Biochemist: The target is an acyl-CoA thioesterase from Actinomycetes, with this sequence: MVTHEEPVRVEFVDTDAGGRIHHTTALRWAERAEHQLLRAVGWPELTTFPRRRVAVEFHAPLRFGDEVVVRIRATTVGRTSITYGWSVLRGGEVCVEGSTTCVHVDADDRPSPVPDALRAALTGEAPAPEAPAPEARAPQAPAGTGAGRGPGGSDVTENWTTLSASSGA

The starting minibinder is: NLYAEFLMREYRSGKYSREFVLKMLDNNRQFHERRYERHKAAKERGMDISEEVLDRYREAAETYRRLYEEVKAQ

Predicted complex (target, then binder):
């Protein structure tokens, strides 16, 4: 299984008034790490799949200014589902760990088989001869990762990222 | 690298224009180079980033760079 590691610094937007992360912060980090894993293995679609299940265990508190690594891999690639195992590490110590199960869907949002190329990419095996074509468009330039500066919500970042990346679509 | 393979297939079949493919190849090269630099800097600060993650970004950037030059030469 291919492992991805995403460096993250705990920012004010990630925390409550006491400076500890909100219990939902790690889920947002895990989703970002999932996107980066998919991009790192060259998967052409930039959207995440619908979530079916999320489970999280909190082992140690994280605070503003902490530098952490989010480590993620696919642990199971089923017929229509993918389960990711992920962890948040500070200095190599696991502070949060969890799993996310998502469902691969077709253009009508119906469950459909995980493409062989995606399965091979996540497992580190040789890809199948026929990679699936992106349905809607070629991926936009992923300039948006540099725009994660937006406190107050993910929507602001996505909007200007889409603008700067979409000029060639 | 599935996306690079897809772009080149669509280019060679005539479905995607040379100009569009050059733009996408260059954009993806820049993206993976920025990801490489970000992760390298984190590793240099002592964060637990594996060489495998760095290698994947570097290899992806080099693939897009090589294909860009190939298409540009046509």
């Amino acid at each position: 299984m291919v492992t991805h590691e995403e460096p993250v610094r705990v920012e004010f937007v990630d925390t409550d008034a006491g400076g500890r992360i909100h219990h939902t912060t790690a889920l947002r980090w895990a989703e970002r790490a999932e996107h980066q894993l998919l991009r790192a293995v060259g998967w052409p679609e930039l959207t995440t799949f619908p979530r079916r299940r999320v489970a999280v265990e909190f082992h140690a508190p994280l605070r503003f200014g902490d530098e952490v690594v989010v480590r993620i891999r696919a642990t199971t690639v089923g017929r229509t589902s993918i389960t990711y195992g992920w962890s948040v590490l500070r200095g190599g110590e696991v502070c949060v760990e969890g799993s996310t199960t998502c469902v691969h869907v077709d253009a009508d949002d119906r469950p459909s088989p995980v493409p062989d190329a995606l399965r091979a990419a996540l497992t580190g095996e040789a890809p199948a001869p026929e990679a699936p074509a992106p349905e809607a468009r070629a991926p936009q330039a992923p300039a948006g990762t540099g725009a994660g500066r937006g406190p107050g919500g993910s929507d602001v970042t996505e909007n200007w990222t889409t603008l700067s990346a979409s000029s060639g679509a | 690298n599935l996306y690079a393979e897809f772009l080149m297939r669509e280019y060679r079949s005539g479905k995607y224009s040379r100009e569009f493919v050059l733009k996408m190849l260059d954009n993806n090269r820049q993206f993976h180079e920025r990801r490489y630099e970000r992760h390298k800097a984190a590793k240099e600060r002592g964060m637990d980033i594996s060489e495998e993650v760095l290698d994947r970004y570097r290899e992806a950037a080099e693939t897009y760079r090589r294909l860009y030059e190939e298409v540009k030469a046509q």

Structural biologist: All structures and binding outcomes here are computed from modelled interfaces, not measured.

Biochemist: The first variant is p.Ile49Val. The binder's Ile49 sits in a loop and packs against target Glu5, Pro7 and Val69. What does trimming it do?

Structural biologist: It is a large predicted loss, and the complex no longer has a reliable pose. Valine is only a methylene shorter, so this patch on the target's strands may need isoleucine's full reach.

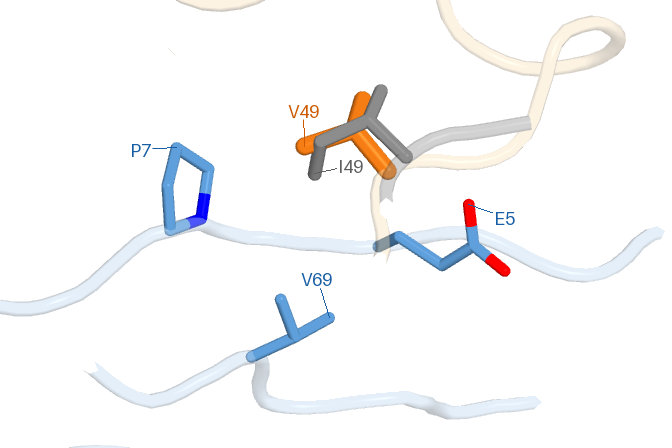
Close-up of p.Ile49Val by target Glu5, Pro7 and Val69, with the old side chain gray, the new one orange and target residues blue. Dashes in these pictures mark polar contacts in a single prediction; a bond that most other predictions lack is treated as absent in the text.

Biochemist: In the binder's second helix, Arg38 forms a salt bridge with target Glu6 and a hydrogen bond to the Pro7 backbone. What about p.Arg38Met?

Structural biologist: It is predicted to be harmless, but no better, so arginine stays. The binder shifts and methionine rests on Pro7, where nonpolar packing may make up for the lost polar bonds.

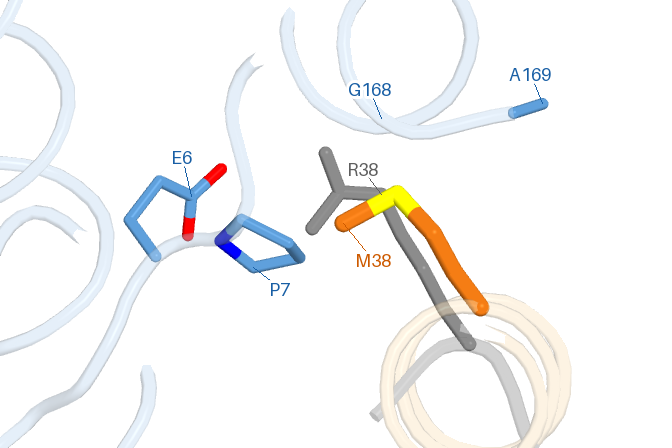
Close-up of p.Arg38Met with target Glu6 and Pro7.

Biochemist: Phe31, in the same helix, lies against target Arg39. How does p.Phe31Leu fare?

Structural biologist: It ranks far worse, with no dependable placement on the target. An aromatic ring offers arginine a flat face and possibly a cation–π interaction, which leucine cannot supply.

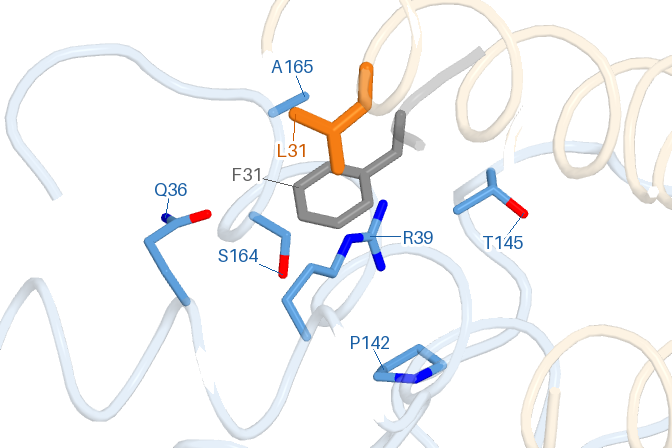
Close-up of p.Phe31Leu with target Gln36 and Arg39.

Biochemist: And p.Lys23Asn? Lys23 is also in the second helix and has no consistent contact with the target.

Structural biologist: That is predicted to be very harmful, leaving the binding mode uncertain. The contacts don't explain it. Asparagine suits helices less well than lysine, so the binder's own fold may suffer.

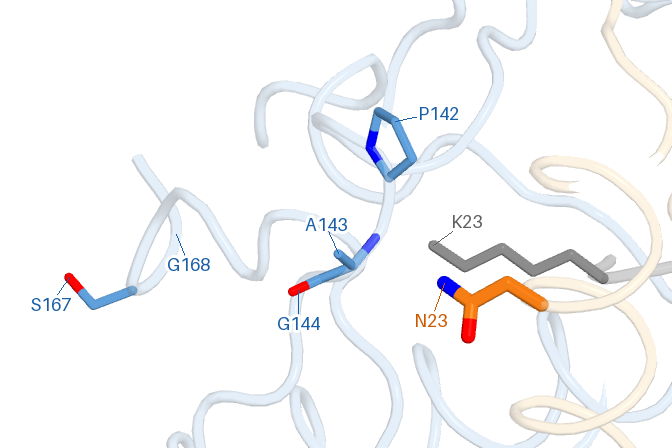
Close-up of p.Lys23Asn near target Pro142, Ala143 and Gly144.

Biochemist: With p.Arg35Glu, a charge is reversed in the second helix. Arg35 makes a salt bridge with target Glu6, and both packs against and hydrogen-bonds to Gln36.

Structural biologist: This is a predicted gain, and the variant becomes the current lead. Glu35 sits near the like-charged Glu6, hardly an advantage in itself. But the binder repositions: its His39 adds a hydrogen bond to Glu6 and packs on target His4, while its Phe6 reaches target Ala136. The benefit may come from that rearrangement.

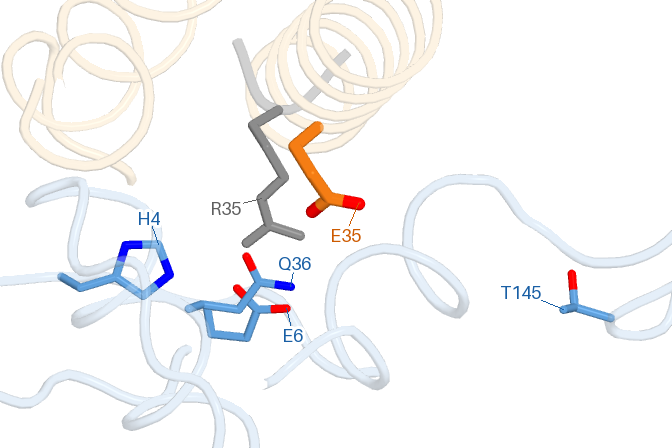
Close-up of p.Arg35Glu with target His4, Glu6 and Gln36.

Biochemist: Building on Glu35, what does p.Arg56His do? Arg56, in the binder's third helix, packs on target Val2 and hydrogen-bonds to the Thr3 backbone.

Structural biologist: The predicted loss is large, and no convincing pose emerges. Histidine is probably too short and rigid to lie along Val2 while also reaching that backbone.

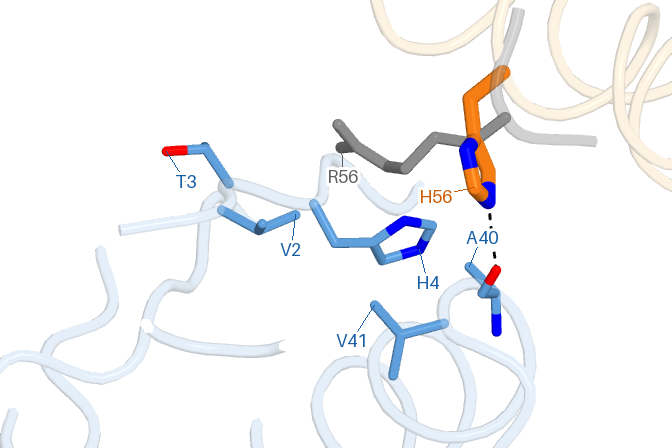
Close-up of p.Arg56His with target Val2, Thr3 and His4.

Biochemist: Phe20, in the second helix, only grazes target Pro139 and Ala141. Does p.Phe20Trp change anything?

Structural biologist: It ranks about level with the current lead and is not kept. In a shifted pose, tryptophan meets target Gly150 and Pro151, and binder Arg45 nears the like-charged target Arg9. The target's tail, rich in proline, alanine and glycine, is probably flexible, so touching it may count for little.

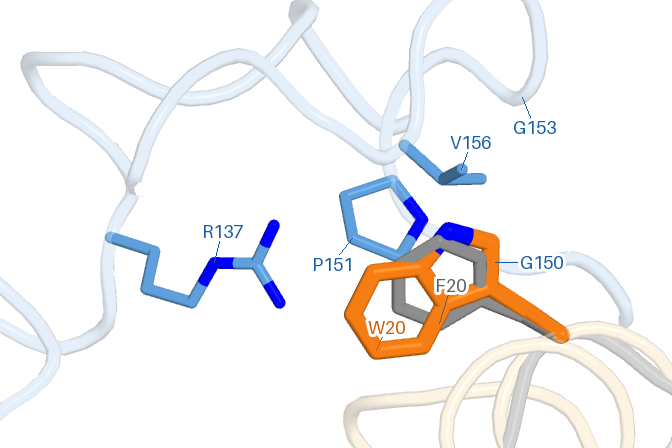
Close-up of p.Phe20Trp with target Gly150 and Pro151.

Biochemist: At the start of the binder's first helix, Leu2 packs against target Trp43 and Ala117. How about p.Leu2Asn?

Structural biologist: The mutation is predicted to be harmful. The binder moves, Asn2 lies against target Pro127 instead, and binder Phe6 loses Ala136. A polar amide is likely a poor partner for the nonpolar surface around Trp43.

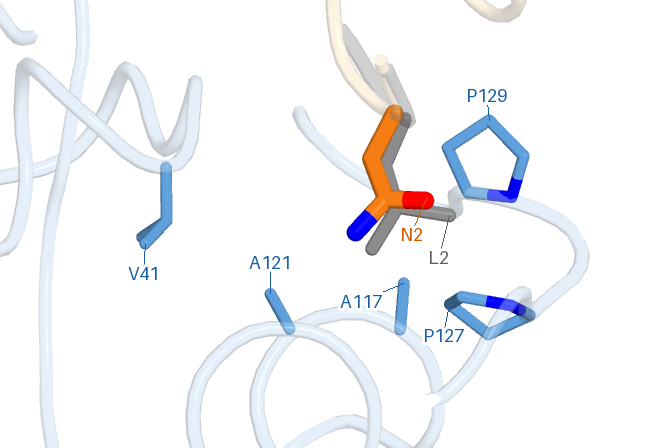
Close-up of p.Leu2Asn with target Ala117, Ala121 and Pro127.

Biochemist: The binder's loop residue Asp48 forms a salt bridge with target Arg71. What happens with p.Asp48Ala?

Structural biologist: There is no clear predicted change, and aspartate stays. Alanine just brushes target Glu5, Val69 and Arg71, and the adjusted pose lets binder Arg38 pack on Pro7. The salt bridge seems dispensable, perhaps because water competes for both charges.

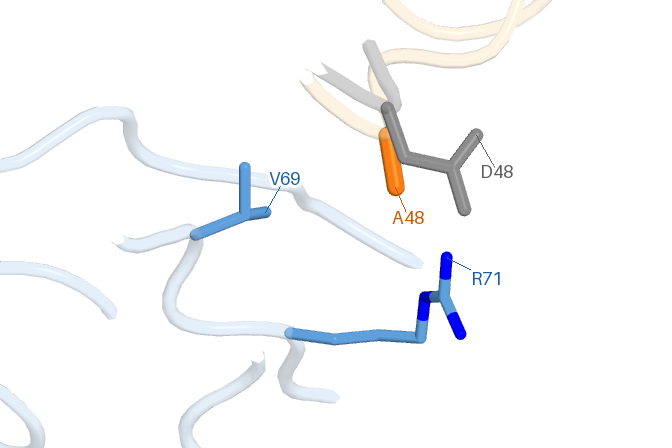
Close-up of p.Asp48Ala with target Val69 and Arg71.

Biochemist: Then p.Phe20Leu removes the ring that skims target Pro139 and Ala141.

Structural biologist: That is predicted to be harmless, without earning a place in the current lead. The pose changes and leucine finds no lasting partner on the target, suggesting that the ring contributes little.

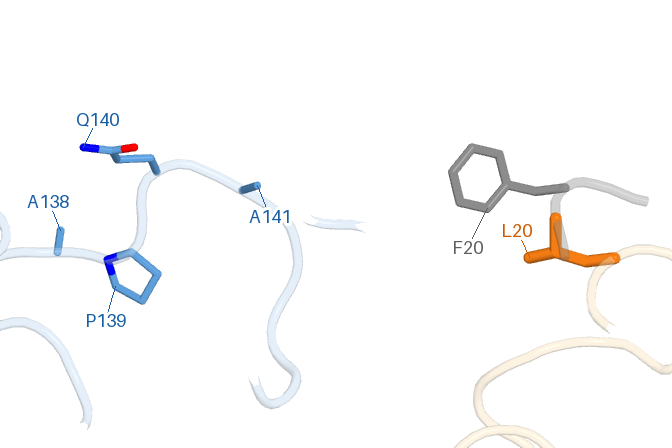
Close-up of p.Phe20Leu near target Pro139, Gln140 and Ala141.

Biochemist: And p.Phe20Tyr, which adds a hydroxyl to that same lightly touching ring?

Structural biologist: It also ranks about the same, so phenylalanine remains. Tyrosine settles against target Ala141 as the binder shifts. Tryptophan, leucine and tyrosine together point to a position that tolerates varied bulky side chains.

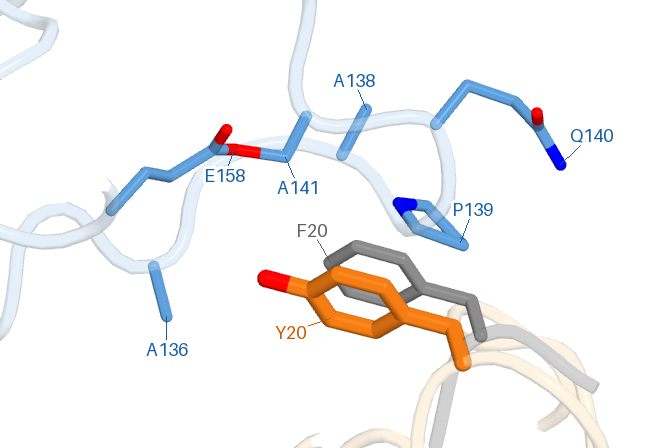
Close-up of p.Phe20Tyr with target Pro139 and Ala141.

Biochemist: Back in the loop, p.Ile49Arg puts a long, charged side chain where isoleucine contacts target Glu5, Pro7 and Val69. Could it pair with Glu5?

Structural biologist: The variant ranks far worse, and its pose is too uncertain to show any pairing. Taken with valine, this suggests that the site needs a nonpolar side chain of closely matched size and shape.

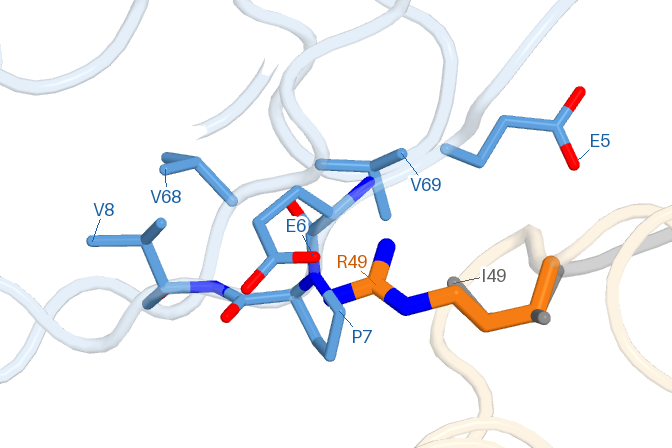
Close-up of p.Ile49Arg by target Glu5, Pro7 and Val69.

Biochemist: What about p.Leu2Pro, replacing the leucine that rests on target Trp43 and Ala117?

Structural biologist: It is predicted to be helpful, and the current lead now carries Pro2 and Glu35. Proline packs on target Gly42 and Trp43. In the new pose, binder His32 hydrogen-bonds to the target's Arg39 backbone, and binder Arg56 and Tyr57 both reach target Ala40, though Phe6 gives up Ala136. Proline is well tolerated in a helix's first turn, and its compact ring may let the binder seat more closely.

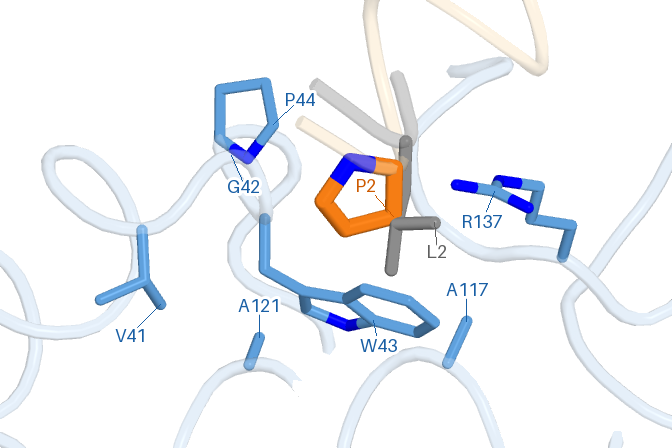
Close-up of p.Leu2Pro with target Gly42, Trp43 and Ala117.

Biochemist: Tyr57, in the third helix, now packs against target His4 and Ala40. What is the effect of p.Tyr57Thr?

Structural biologist: A large loss is predicted. Threonine makes no stable contact, and the far end of the interface slips too. Binder Pro2 leaves Gly42 and Trp43 for Ala120 and Ala121, Phe6 meets Ala117, and Tyr3 loses its backbone hydrogen bond to Gly42. By spanning a target strand and helix, the tyrosine may hold the whole binder in register.

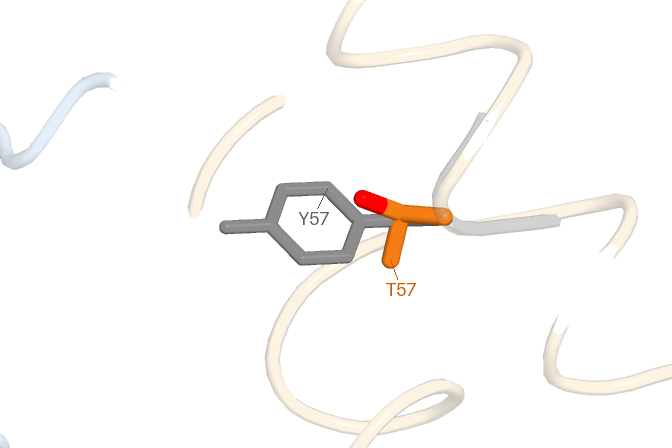
Close-up of p.Tyr57Thr, with no target residue near enough to be drawn.

Biochemist: Tyr16 lies in a binder loop, without a regular partner on the target. How does p.Tyr16Asn compare?

Structural biologist: It is predicted to be neutral and is not carried forward. With the pose altered, asparagine only skims target Ala147, Gly148 and Arg149, again in the tail that seems to offer little grip.

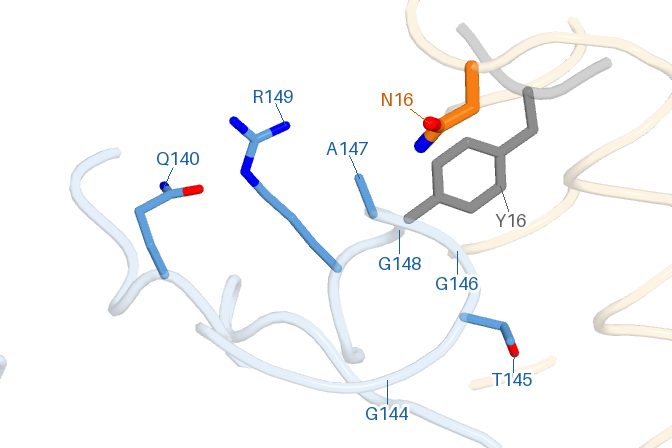
Close-up of p.Tyr16Asn near target Ala147, Gly148 and Arg149.

Biochemist: The binder's His39, in the second helix, packs on target His4 and Pro7 and hydrogen-bonds to Glu6 and the Glu5 backbone. What does p.His39Leu do?

Structural biologist: It ranks worse. Leucine retains only the Pro7 contact. Binder Pro2 drifts from Gly42 and Trp43 to Ala121 and Pro127, Tyr3 loses its bond to Gly42, and His32 gains one to the target's Ala40 backbone. The strand probably needs a partner that can hydrogen-bond as well as pack.

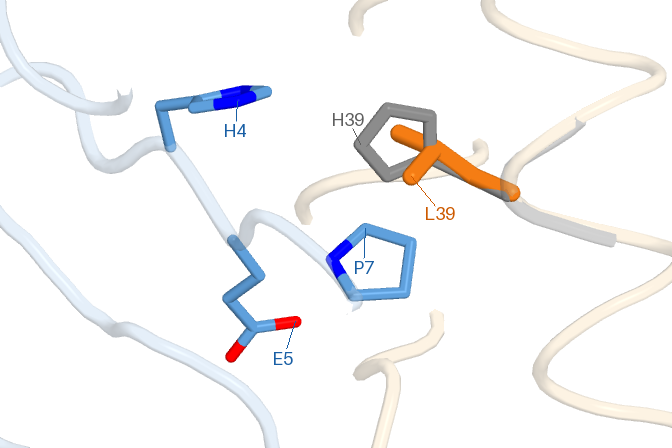
Close-up of p.His39Leu with target His4, Glu5 and Pro7.

Biochemist: And p.Pro2Val, where proline packs against target Gly42 and Trp43?

Structural biologist: That is a predicted loss. Valine still touches Trp43 and makes a backbone hydrogen bond with Gly42, but the binder shifts and its Arg56 loses target Ala40. Since proline outranks both leucine and valine, its rigid shape may matter beyond being nonpolar.

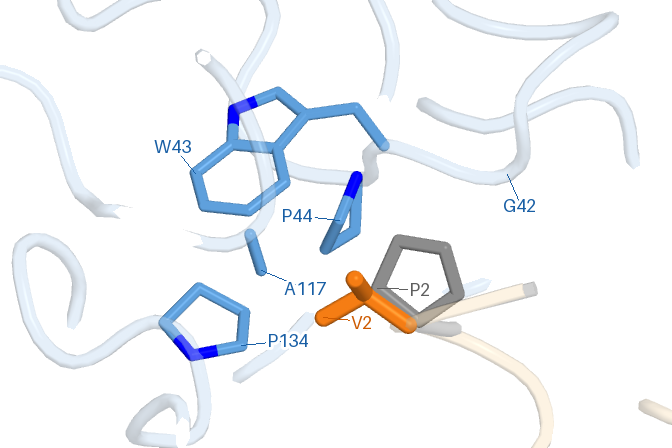
Close-up of p.Pro2Val with target Gly42, Trp43 and Pro44.

Biochemist: Which design is best overall?

Structural biologist: The one carrying p.Leu2Pro and p.Arg35Glu. It ranks far better than the start, with a confidently predicted interface. Its sequence is: NPYAEFLMREYRSGKYSREFVLKMLDNNRQFHEREYERHKAAKERGMDISEEVLDRYREAAETYRRLYEEVKAQ

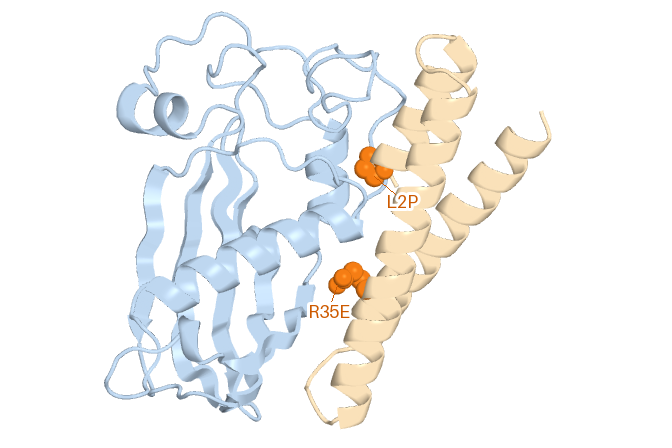
The whole final complex, with the target pale blue, the binder pale orange and the changed side chains, Pro2 and Glu35, as orange spheres.

Biochemist: So what does this target want from a binder?

Structural biologist: The predictions favor a close fit along the target's N-terminal residues, Val2 to Pro7. On the binder, that means isoleucine at 49 against Pro7 and Val69, histidine at 39 to both pack and hydrogen-bond, and arginine's reach at 56. Binder Met47, Ser50 and Val53 also contact this stretch, but are untested.

The other anchor is the target's helix and loop from Arg39 to Pro44. Here the predictions favor aromatic rings at binder positions 31 and 57, and proline at 2 beside Trp43, with Tyr3 bonded to the Gly42 backbone. Glutamate is preferred over arginine at 35, apparently through the overall pose. Lys23 is worth retaining, though the reason is unclear.

Binder positions 16, 20, 38 and 48 tolerate the replacements tried, so neither added salt bridges nor contacts with the target's tail should be assumed to help. The predictions argue against shrinking the side chains at 31, 49, 56 or 57, placing a charge at 49, removing the hydrogen bonding at 39, or putting a polar amide at 2.